# Tuning an antibody Fv against a phage gp6-like head-tail connector protein

The starting design is an antibody Fv that sits against a largely helical face of a bacterial phage gp6-like head-tail connector protein. All structures and binding effects here are computed, not measured.

Target: MDELLKEFKARMKIYHSSEDDNLKMILAASKEEIQSLVGMFDLTEYPRGKELIFERGRYAYNDQLEYFYPNFQESILNISIDLMSAGEDNGN

Starting design: VH: QVQLQQSGDDLVKPGASVKLSCKASGYTFTSNHMDWIKQRPGQGLEWIGRIFVRLSFVYYNEIFKGKATLTVDISSSTAYIQLSSLSSEDSAVYFCARFGDHIAFPAYWGQGTSVTVSS VL: DIQMTQSPASLSASVGETVTITCRTSGDVENRLAWYQQKQGKSPQLLVYNANKLLDGVPSRFSGSGSVTQYTLKISSLQPEDFGNYYCQHSYGLESTFGGGTKVEIK

Backbone model:
Amino acid sequence: MDELLKEFKARMKIYHSSEDDNLKMILAASKEEIQSLVGMFDLTEYPRGKELIFERGRYAYNDQLEYFYPNFQESILNISIDLMSAGEDNGN
Amino acid sequence: QVQLQQSGDDLVKPGASVKLSCKASGYTFTSNHMDWIKQRPGQGLEWIGRIFVRLSFVYYNEIFKGKATLTVDISSSTAYIQLSSLSSEDSAVYFCARFGDHIAFPAYWGQGTSVTVSS
Amino acid sequence: DIQMTQSPASLSASVGETVTITCRTSGDVENRLAWYQQKQGKSPQLLVYNANKLLDGVPSRFSGSGSVTQYTLKISSLQPEDFGNYYCQHSYGLESTFGGGTKVEIK
Repeated sequence: MDELLKEFKARMKIYHSSEDDNLKMILAASKEEIQSLVGMFDLTEYPRGKELIFERGRYAYNDQLEYFYPNFQESILNISIDLMSAGEDNGN
Repeated sequence: QVQLQQSGDDLVKPGASVKLSCKASGYTFTSNHMDWIKQRPGQGLEWIGRIFVRLSFVYYNEIFKGKATLTVDISSSTAYIQLSSLSSEDSAVYFCARFGDHIAFPAYWGQGTSVTVSS
Repeated sequence: DIQMTQSPASLSASVGETVTITCRTSGDVENRLAWYQQKQGKSPQLLVYNANKLLDGVPSRFSGSGSVTQYTLKISSLQPEDFGNYYCQHSYGLESTFGGGTKVEIK
């Protein structure tokens, strides 16, 4: 979370810490929602999924969350398919 | 084990509508997608569309827009296809199918439902 | 839209022969291509996915190859249970399409 927050603030060009608690809540909600929609993924291994988390976070921060889903619908769908075909045989 | 159990065959009249069901078991229904495929007698396979179950979204093959409506009922783990304004060209076997485990292609298939449109 | 041409539409072969079925696409499908077998009155069965990956439990006499716009299913040393219909399918992007099919008959 702290590393994710650091990256998000850099992307958003937020250089102060006065909103850190709010930004953490936004990121946690974004991560949970995106992964619930497209499936679980490792943020360090799948930049496209992390991008969705950040973009949803940006839309939420700007009070424009209702526009995120229509604007990113195709990306969400493609990532959902990609994650179905991803994965290695784990022996189970 | 993953199973897709489809509804029984139907004989219907031209101009009517029919709704076919596909009940899924053996996995978490929202963890995968559901495809529908049409096969006319003695003909090949036609992809109708995909239900992205968790997303409550359907991507249609363009030629089936206006003919087919794909829906789900998550509480019963059931996918549906409704076919409207039936004509003889809609007489076919309809399959539901789910992606394989870590495979983004249909690997688990229902047994198929035969729809016969006759006057 | 990516169009698919599967050939031949039918072929006849004897047990023990090797046959090849081809699927050509109008654009690069990035190996997002699968092969299915369908017996009369049955549901299709996945054989090969992602161009060349054999599904567990499918006999090793089946193999897939190809890339970009041309993909091939090879059946080496045909067995009596291999006669039936075969289909390719691409799943590039959000859309999917099946090939026209190939009927493999006993000579």

Numbering runs sequentially along each chain. Binder residues are marked VH or VL, and unmarked residues are the target's.

VH F52, R54, L55 and F57 cover a mostly hydrophobic patch of L37, Q73, I76, L77 and I81. VH N32, H33, F99 and I103 gather around M84, with VH H33 hydrogen bonding to S80. VL L94 lies against E74, L77 and N78, and VL R32 forms a salt bridge with D82. Each mutant is compared with its parent, the best design so far.

## 1. VH H33Y, S56R, H102N and VL R32Y

VH changes H to Y at position 33, S to R at 56 and H to N at 102, and VL changes R to Y at 32. VH H33 meets S80 and M84, VH S56 has no stable partner, VH H102 grazes M84 through G87, and VL R32 pairs with D82.

For predicted binding, the combination is very harmful and is dropped. No reliable complex emerges. Losing the salt bridge may contribute, but the four effects cannot be separated.

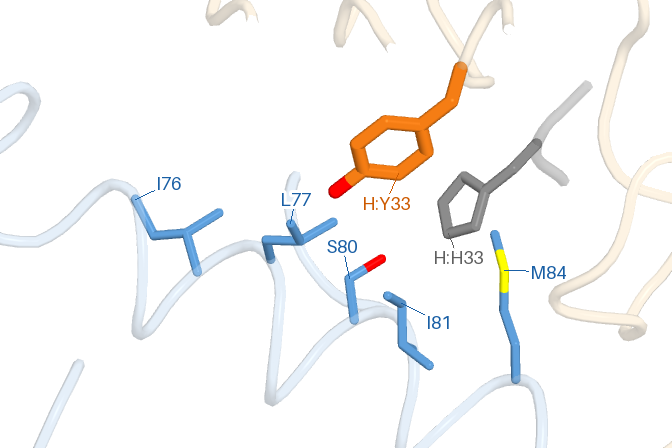
VH H33Y near I76, L77, S80, I81 and M84, with the old side chain gray, the new one orange and target residues blue. Throughout, dashed lines are the polar contacts of just the one model drawn; a bond that most other predictions lack is treated as absent in the text.

## 2. VH F99W

The mutation is F to W at VH position 99, in CDR-H3, where phenylalanine rests on M84.

Under this mutation, predicted affinity falls sharply, and the parent stays. The binding mode becomes uncertain, perhaps because the larger ring does not fit among this parent's neighboring residues.

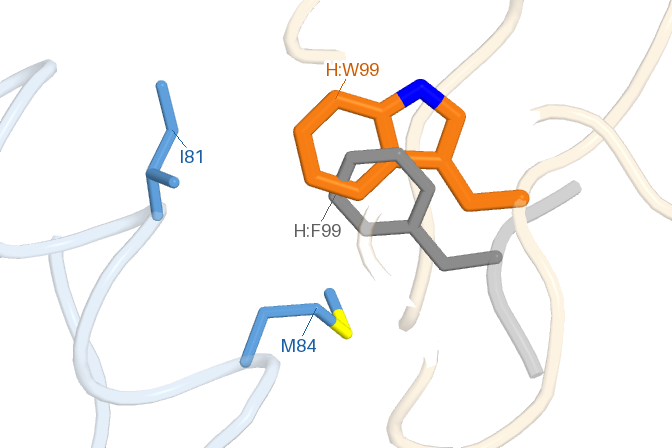
VH F99W beside I81 and M84.

## 3. VH H102N

H becomes N at VH position 102, which only brushes M84 through G87.

The mutant is predicted to bind about as well as the parent and is not kept. Asparagine settles against G87. This peripheral position seems to accept either polar side chain.

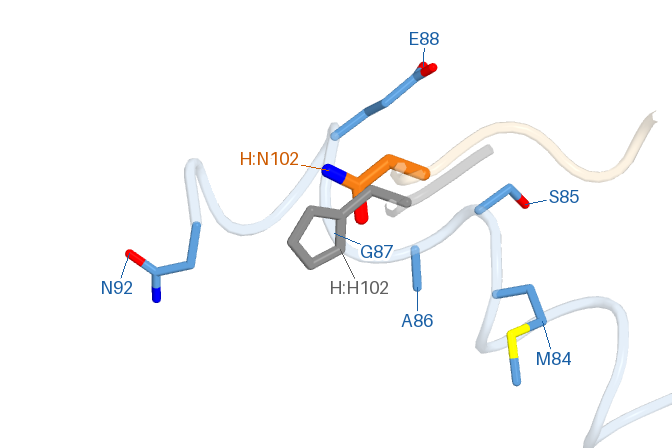
VH H102N near M84 through E88 and N92.

## 4. VH L55F

L becomes F at VH position 55, in CDR-H2, where leucine touches L37 and I76.

The change leaves predicted affinity essentially unaltered, so leucine stays. Phenylalanine holds both contacts and adds L77, suggesting that either hydrophobe covers this patch adequately.

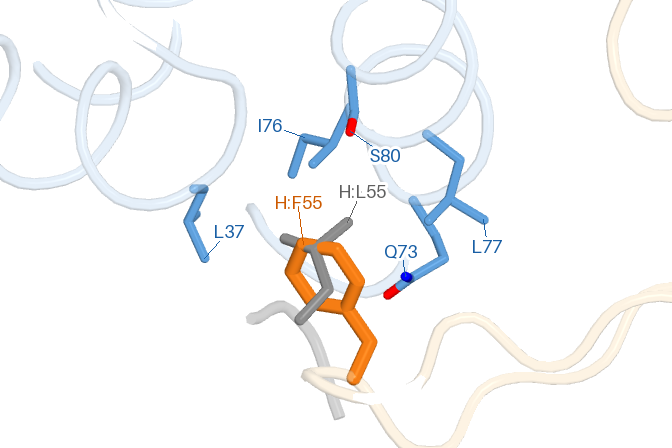
VH L55F among L37, Q73, I76, L77 and S80.

## 5. VH S31E, F52L, L55R and VL L94Y

VH changes S to E at position 31, F to L at 52 and L to R at 55, and VL changes L to Y at 94. VH S31 grazes M84, while the other three together cover L37, E74, I76, L77, N78 and I81.

The set does great harm to predicted binding and is discarded. The model cannot place the Fv with confidence. A charge on the hydrophobic patch is one plausible cause among several.

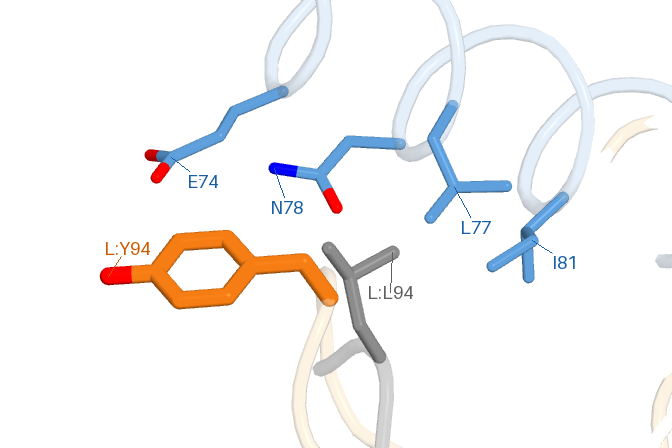
VL L94Y near E74, L77, N78 and I81.

## 6. VL Y92G

Y becomes G at VL position 92, in CDR-L3, where tyrosine has no lasting target contact.

Predicted affinity goes up, and this mutant becomes the parent. Glycine merely skims N78, but the heavy chain resettles. VH H33 trades M84 for L77, VH F52 trades I81 for L37, and VH R50 reaches I81. Removing bulk or freeing the loop backbone may let the Fv seat better.

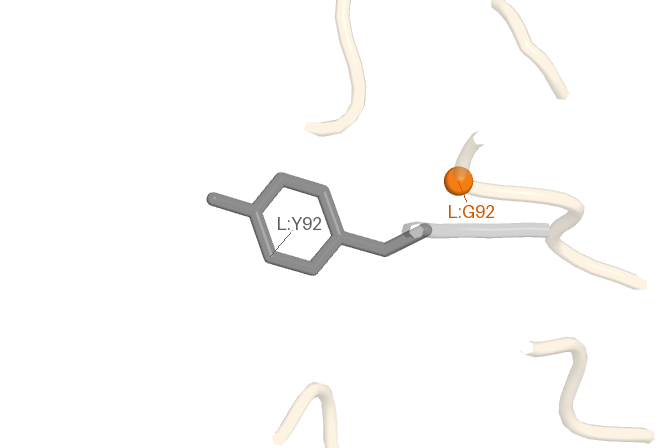
VL Y92G, with no target residue close enough to draw.

## 7. VH F52Y

F becomes Y at VH position 52, whose ring now lies against L37, I76 and L77.

The mutant is a worse predicted binder than the parent and is set aside. Tyrosine hydrogen bonds to the L37 backbone and keeps I76, but both it and VH F57 lose L77, and VH L55 loses I76. The new polar contacts, which include one from VL Y49 to E88, apparently do not repay the lost packing.

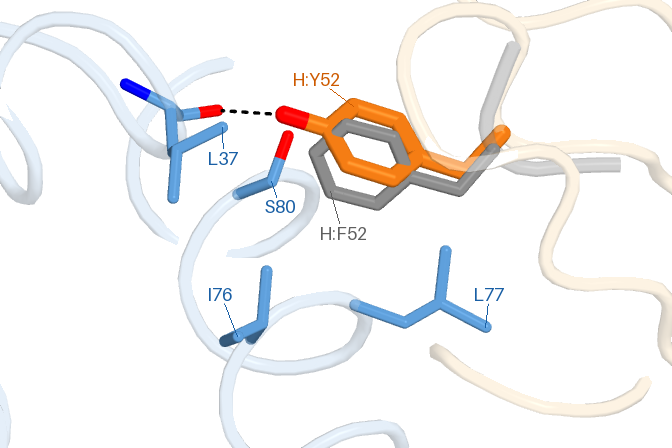
VH F52Y beside L37, I76, L77 and S80.

## 8. VH H33Y

H becomes Y at VH position 33, in CDR-H1, where histidine touches L77 and hydrogen bonds to S80.

The change decreases predicted affinity, so the parent stands. Tyrosine preserves both interactions, and VH V58 and Y59 gain hydrogen bonds to Q73. However, VH R50 leaves I81 and VH F52 leaves I76 and L77. In this setting, the larger ring may displace its neighbors without enough compensation.

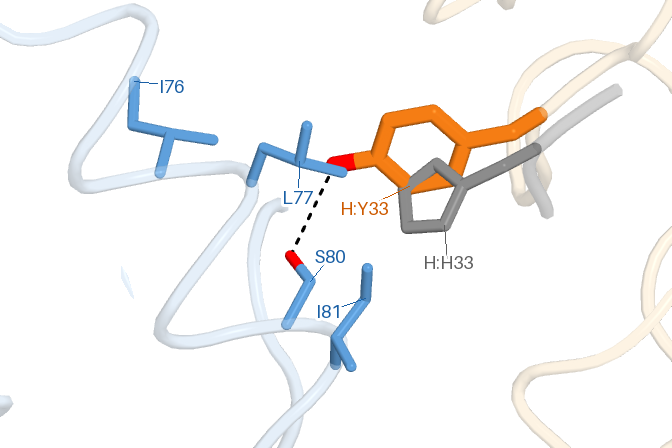
VH H33Y near I76, L77, S80 and I81.

## 9. VL G92N

G becomes N at VL position 92, which lightly touches N78.

For predicted binding, this is severely harmful, and glycine is retained. No dependable complex is obtained. Since glycine also outperforms tyrosine, the loop probably benefits from its small size or backbone freedom.

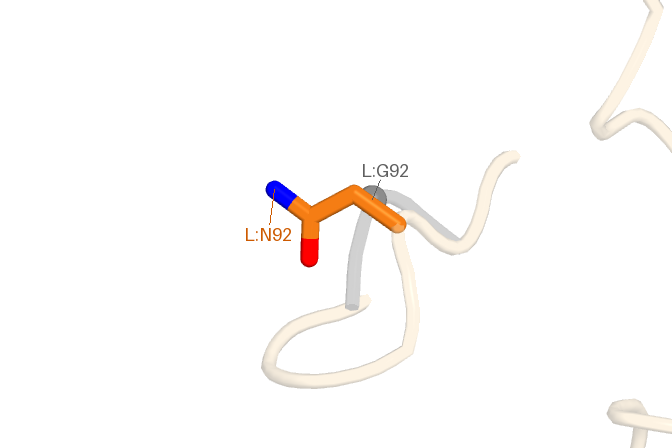
VL G92N, laid onto the parent's pose, with no target residue close enough to draw.

## 10. VH N32S, R54K, L55K and VL R32Y

VH changes N to S at position 32, R to K at 54 and L to K at 55, and VL changes R to Y at 32. VH N32 grazes M84, and VH L55 covers L37, Y69 and I76. VH R54 forms a salt bridge with E33, hydrogen bonds to S36 and touches L37, while VL R32 pairs with D82.

Under these mutations, predicted affinity drops steeply, and none is kept. The docking is unresolved. Lysine cannot reproduce all of arginine's hydrogen bonds and is a poor match for a hydrophobic patch, though no single mutation can be blamed.

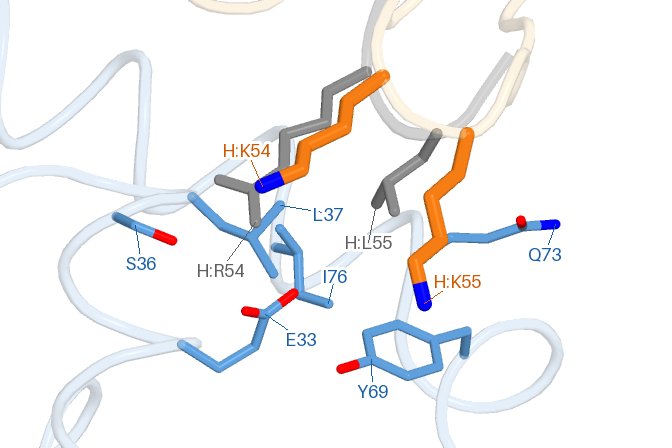
VH L55K and R54K, laid onto the parent's pose, near E33, S36, L37, Y69, Q73 and I76.

## 11. VH H33Y, V53P, F99W and H102N

VH changes H to Y at position 33, V to P at 53, F to W at 99 and H to N at 102. VH H33 meets L77 and S80, VH V53 has no stable partner, VH F99 touches I81 and M84, and VH H102 brushes M84.

The mutant is a better predicted binder and becomes the parent. VH W99 spans L77, I81 and M84, VH N102 rests on M84, and VH Y33 keeps L77 without the S80 bond. VH P53 makes no steady contact.

Alone, VH H33Y hurt this same parent and VH F99W hurt the starting design. Their effects seem to depend on the surrounding residues, and the gain belongs to the group.

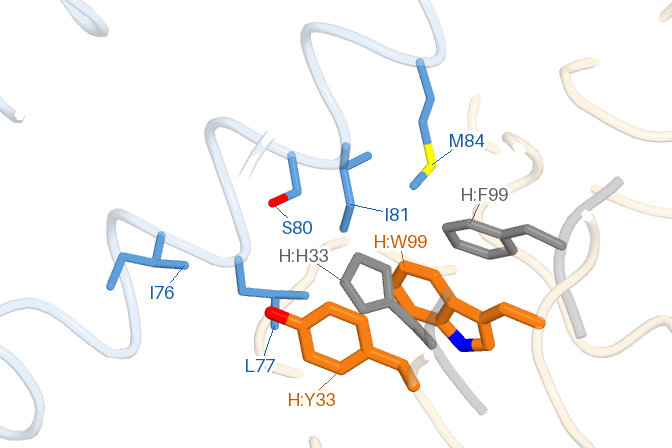
VH F99W and H33Y against I76, L77, S80, I81 and M84.

## 12. VH R54A, F57I, Y59F and VL L94R

VH changes R to A at position 54, F to I at 57 and Y to F at 59, and VL changes L to R at 94. VH R54 engages E33, S36 and L37, and VH F57 covers Y69, Q73 and I76. VH Y59 touches L77 and hydrogen bonds to the Q73 backbone, while VL L94 meets E74.

The changes greatly decrease predicted affinity and are rejected. No trustworthy placement is found, possibly because a salt bridge, hydrogen bonds and aromatic packing are removed together.

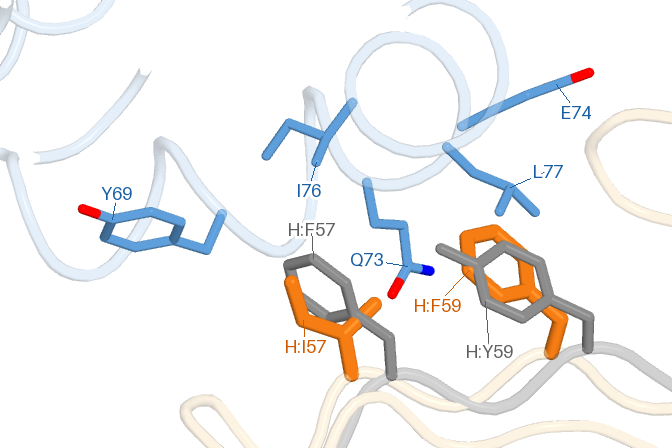
VH Y59F and F57I near Y69, Q73, E74, I76 and L77.

## 13. VH N32H

N becomes H at VH position 32, which has no persistent target contact in this parent.

For predicted binding, the mutation is inconsequential, and the parent is unchanged. Histidine finds no partner either, which probably explains the indifference.

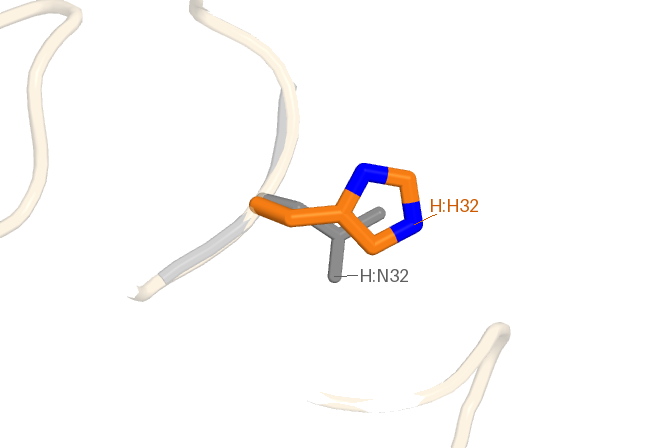
VH N32H, with no target residue close enough to draw.

## 14. VH Y33D, F57D, I103R and VL L94V

VH changes Y to D at position 33, F to D at 57 and I to R at 103, and VL changes L to V at 94. VH Y33 touches L77, VH F57 covers Y69, Q73 and I76, VH I103 skims M84, and VL L94 meets E74.

Predicted affinity goes far down, so the parent stays. The model settles on no clear binding mode. Aspartates in place of two rings probably suit this hydrophobic, partly acidic surface poorly, although neither is tested alone.

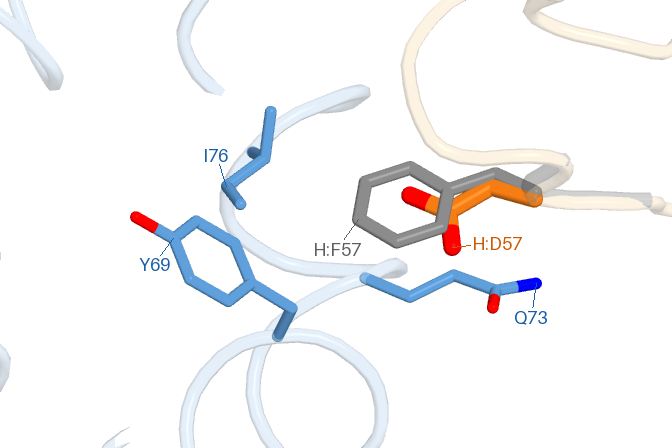
VH F57D, laid onto the parent's pose, near Y69, Q73 and I76.

## 15. VH N32H, S56E, V58A and VL S91L

VH changes N to H at position 32, S to E at 56 and V to A at 58, and VL changes S to L at 91. Only VH V58 has a steady contact, a backbone hydrogen bond to Q73.

This mutant is predicted to bind better than the parent and replaces it. VL L91 reaches I81, while the three new VH residues have no stable partners. VH R54 gains a bond to the S36 backbone and VH L55 regains I76, but VH positions 58 and 59 lose their bonds to Q73. Extra hydrophobic cover on I81 is a plausible contributor, though its effect is not isolated.

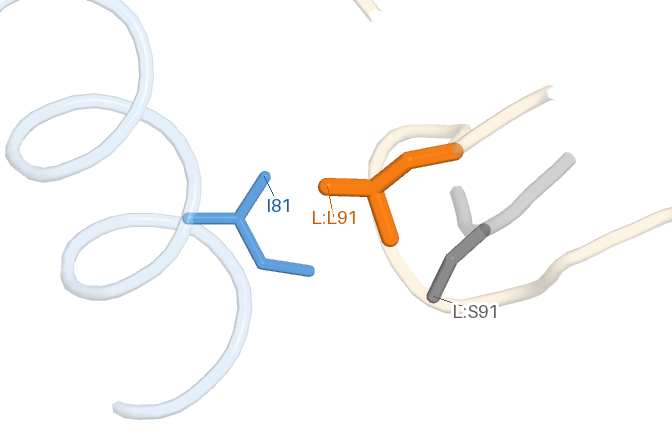
VL S91L beside I81.

## 16. VL G93A

G becomes A at VL position 93, whose backbone hydrogen bonds to N78.

The change markedly decreases predicted affinity and is not kept. Alanine touches L77 and N78, but the hydrogen bond disappears. VH L55 loses I76, and VH F57 moves from E74 and L77 to Y69 and P70. Even a methyl group seems enough to disturb this close approach.

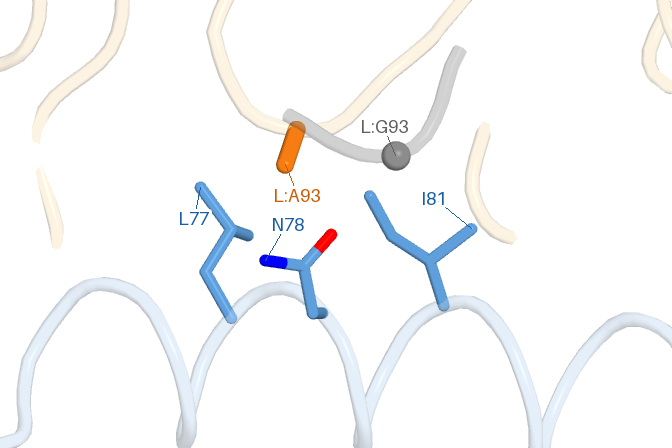
VL G93A near L77, N78 and I81.

## 17. VH Y59L

Y becomes L at VH position 59, where the ring rests against E74.

For predicted binding, the mutation is harmful, and tyrosine stays. Leucine only grazes L77. VH L55 loses I76, VL R32 loses its packing against S85, and the VL G93 bond to N78 disappears. The ring may help brace the Fv across both chains.

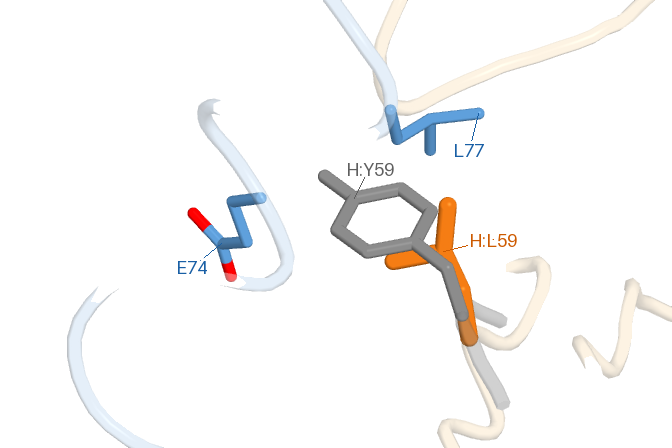
VH Y59L near E74 and L77.

## The final design and what this target wants

Mutant 15 is the best overall, with a confidently modelled interface and far better predicted binding than the start. It carries VH N32H, H33Y, V53P, S56E, V58A, F99W and H102N, plus VL S91L and Y92G.

Final design: VH: QVQLQQSGDDLVKPGASVKLSCKASGYTFTSHYMDWIKQRPGQGLEWIGRIFPRLEFAYYNEIFKGKATLTVDISSSTAYIQLSSLSSEDSAVYFCARWGDNIAFPAYWGQGTSVTVSS VL: DIQMTQSPASLSASVGETVTITCRTSGDVENRLAWYQQKQGKSPQLLVYNANKLLDGVPSRFSGSGSVTQYTLKISSLQPEDFGNYYCQHLGGLESTFGGGTKVEIK

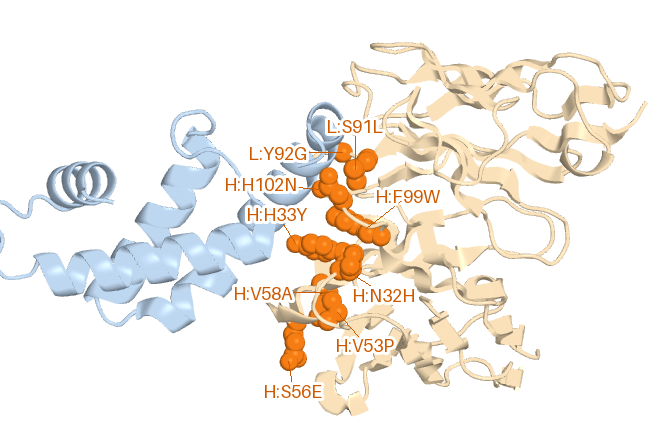
The final complex, with the target pale blue, the binder pale orange and side chains that differ from the start as orange spheres.

The predictions favor broad hydrophobic cover of L77, I81 and M84, supplied by VH Y33, W99 and A104 and VL L91 and L94. The large rings at VH 33 and 99 are favored only as part of a combination. Around L37 and I76, the preference is for phenylalanine over tyrosine at VH 52, and leucine or phenylalanine at VH 55. Aromatic VH F57 and Y59 cover the surface near E74.

Polar contacts frame this core. VH R54 engages E33 and S36, VL R32 engages D82 and S85, and VL Y49 bonds to E88. Both arginines look worth keeping, though they are only replaced alongside other mutations. Near N78, the predictions favor glycine at VL 92 and 93.

They disfavor adding side chains at those glycines, trading the VH 59 ring for leucine and, on the evidence of combined mutants only, putting new charges on the hydrophobic core.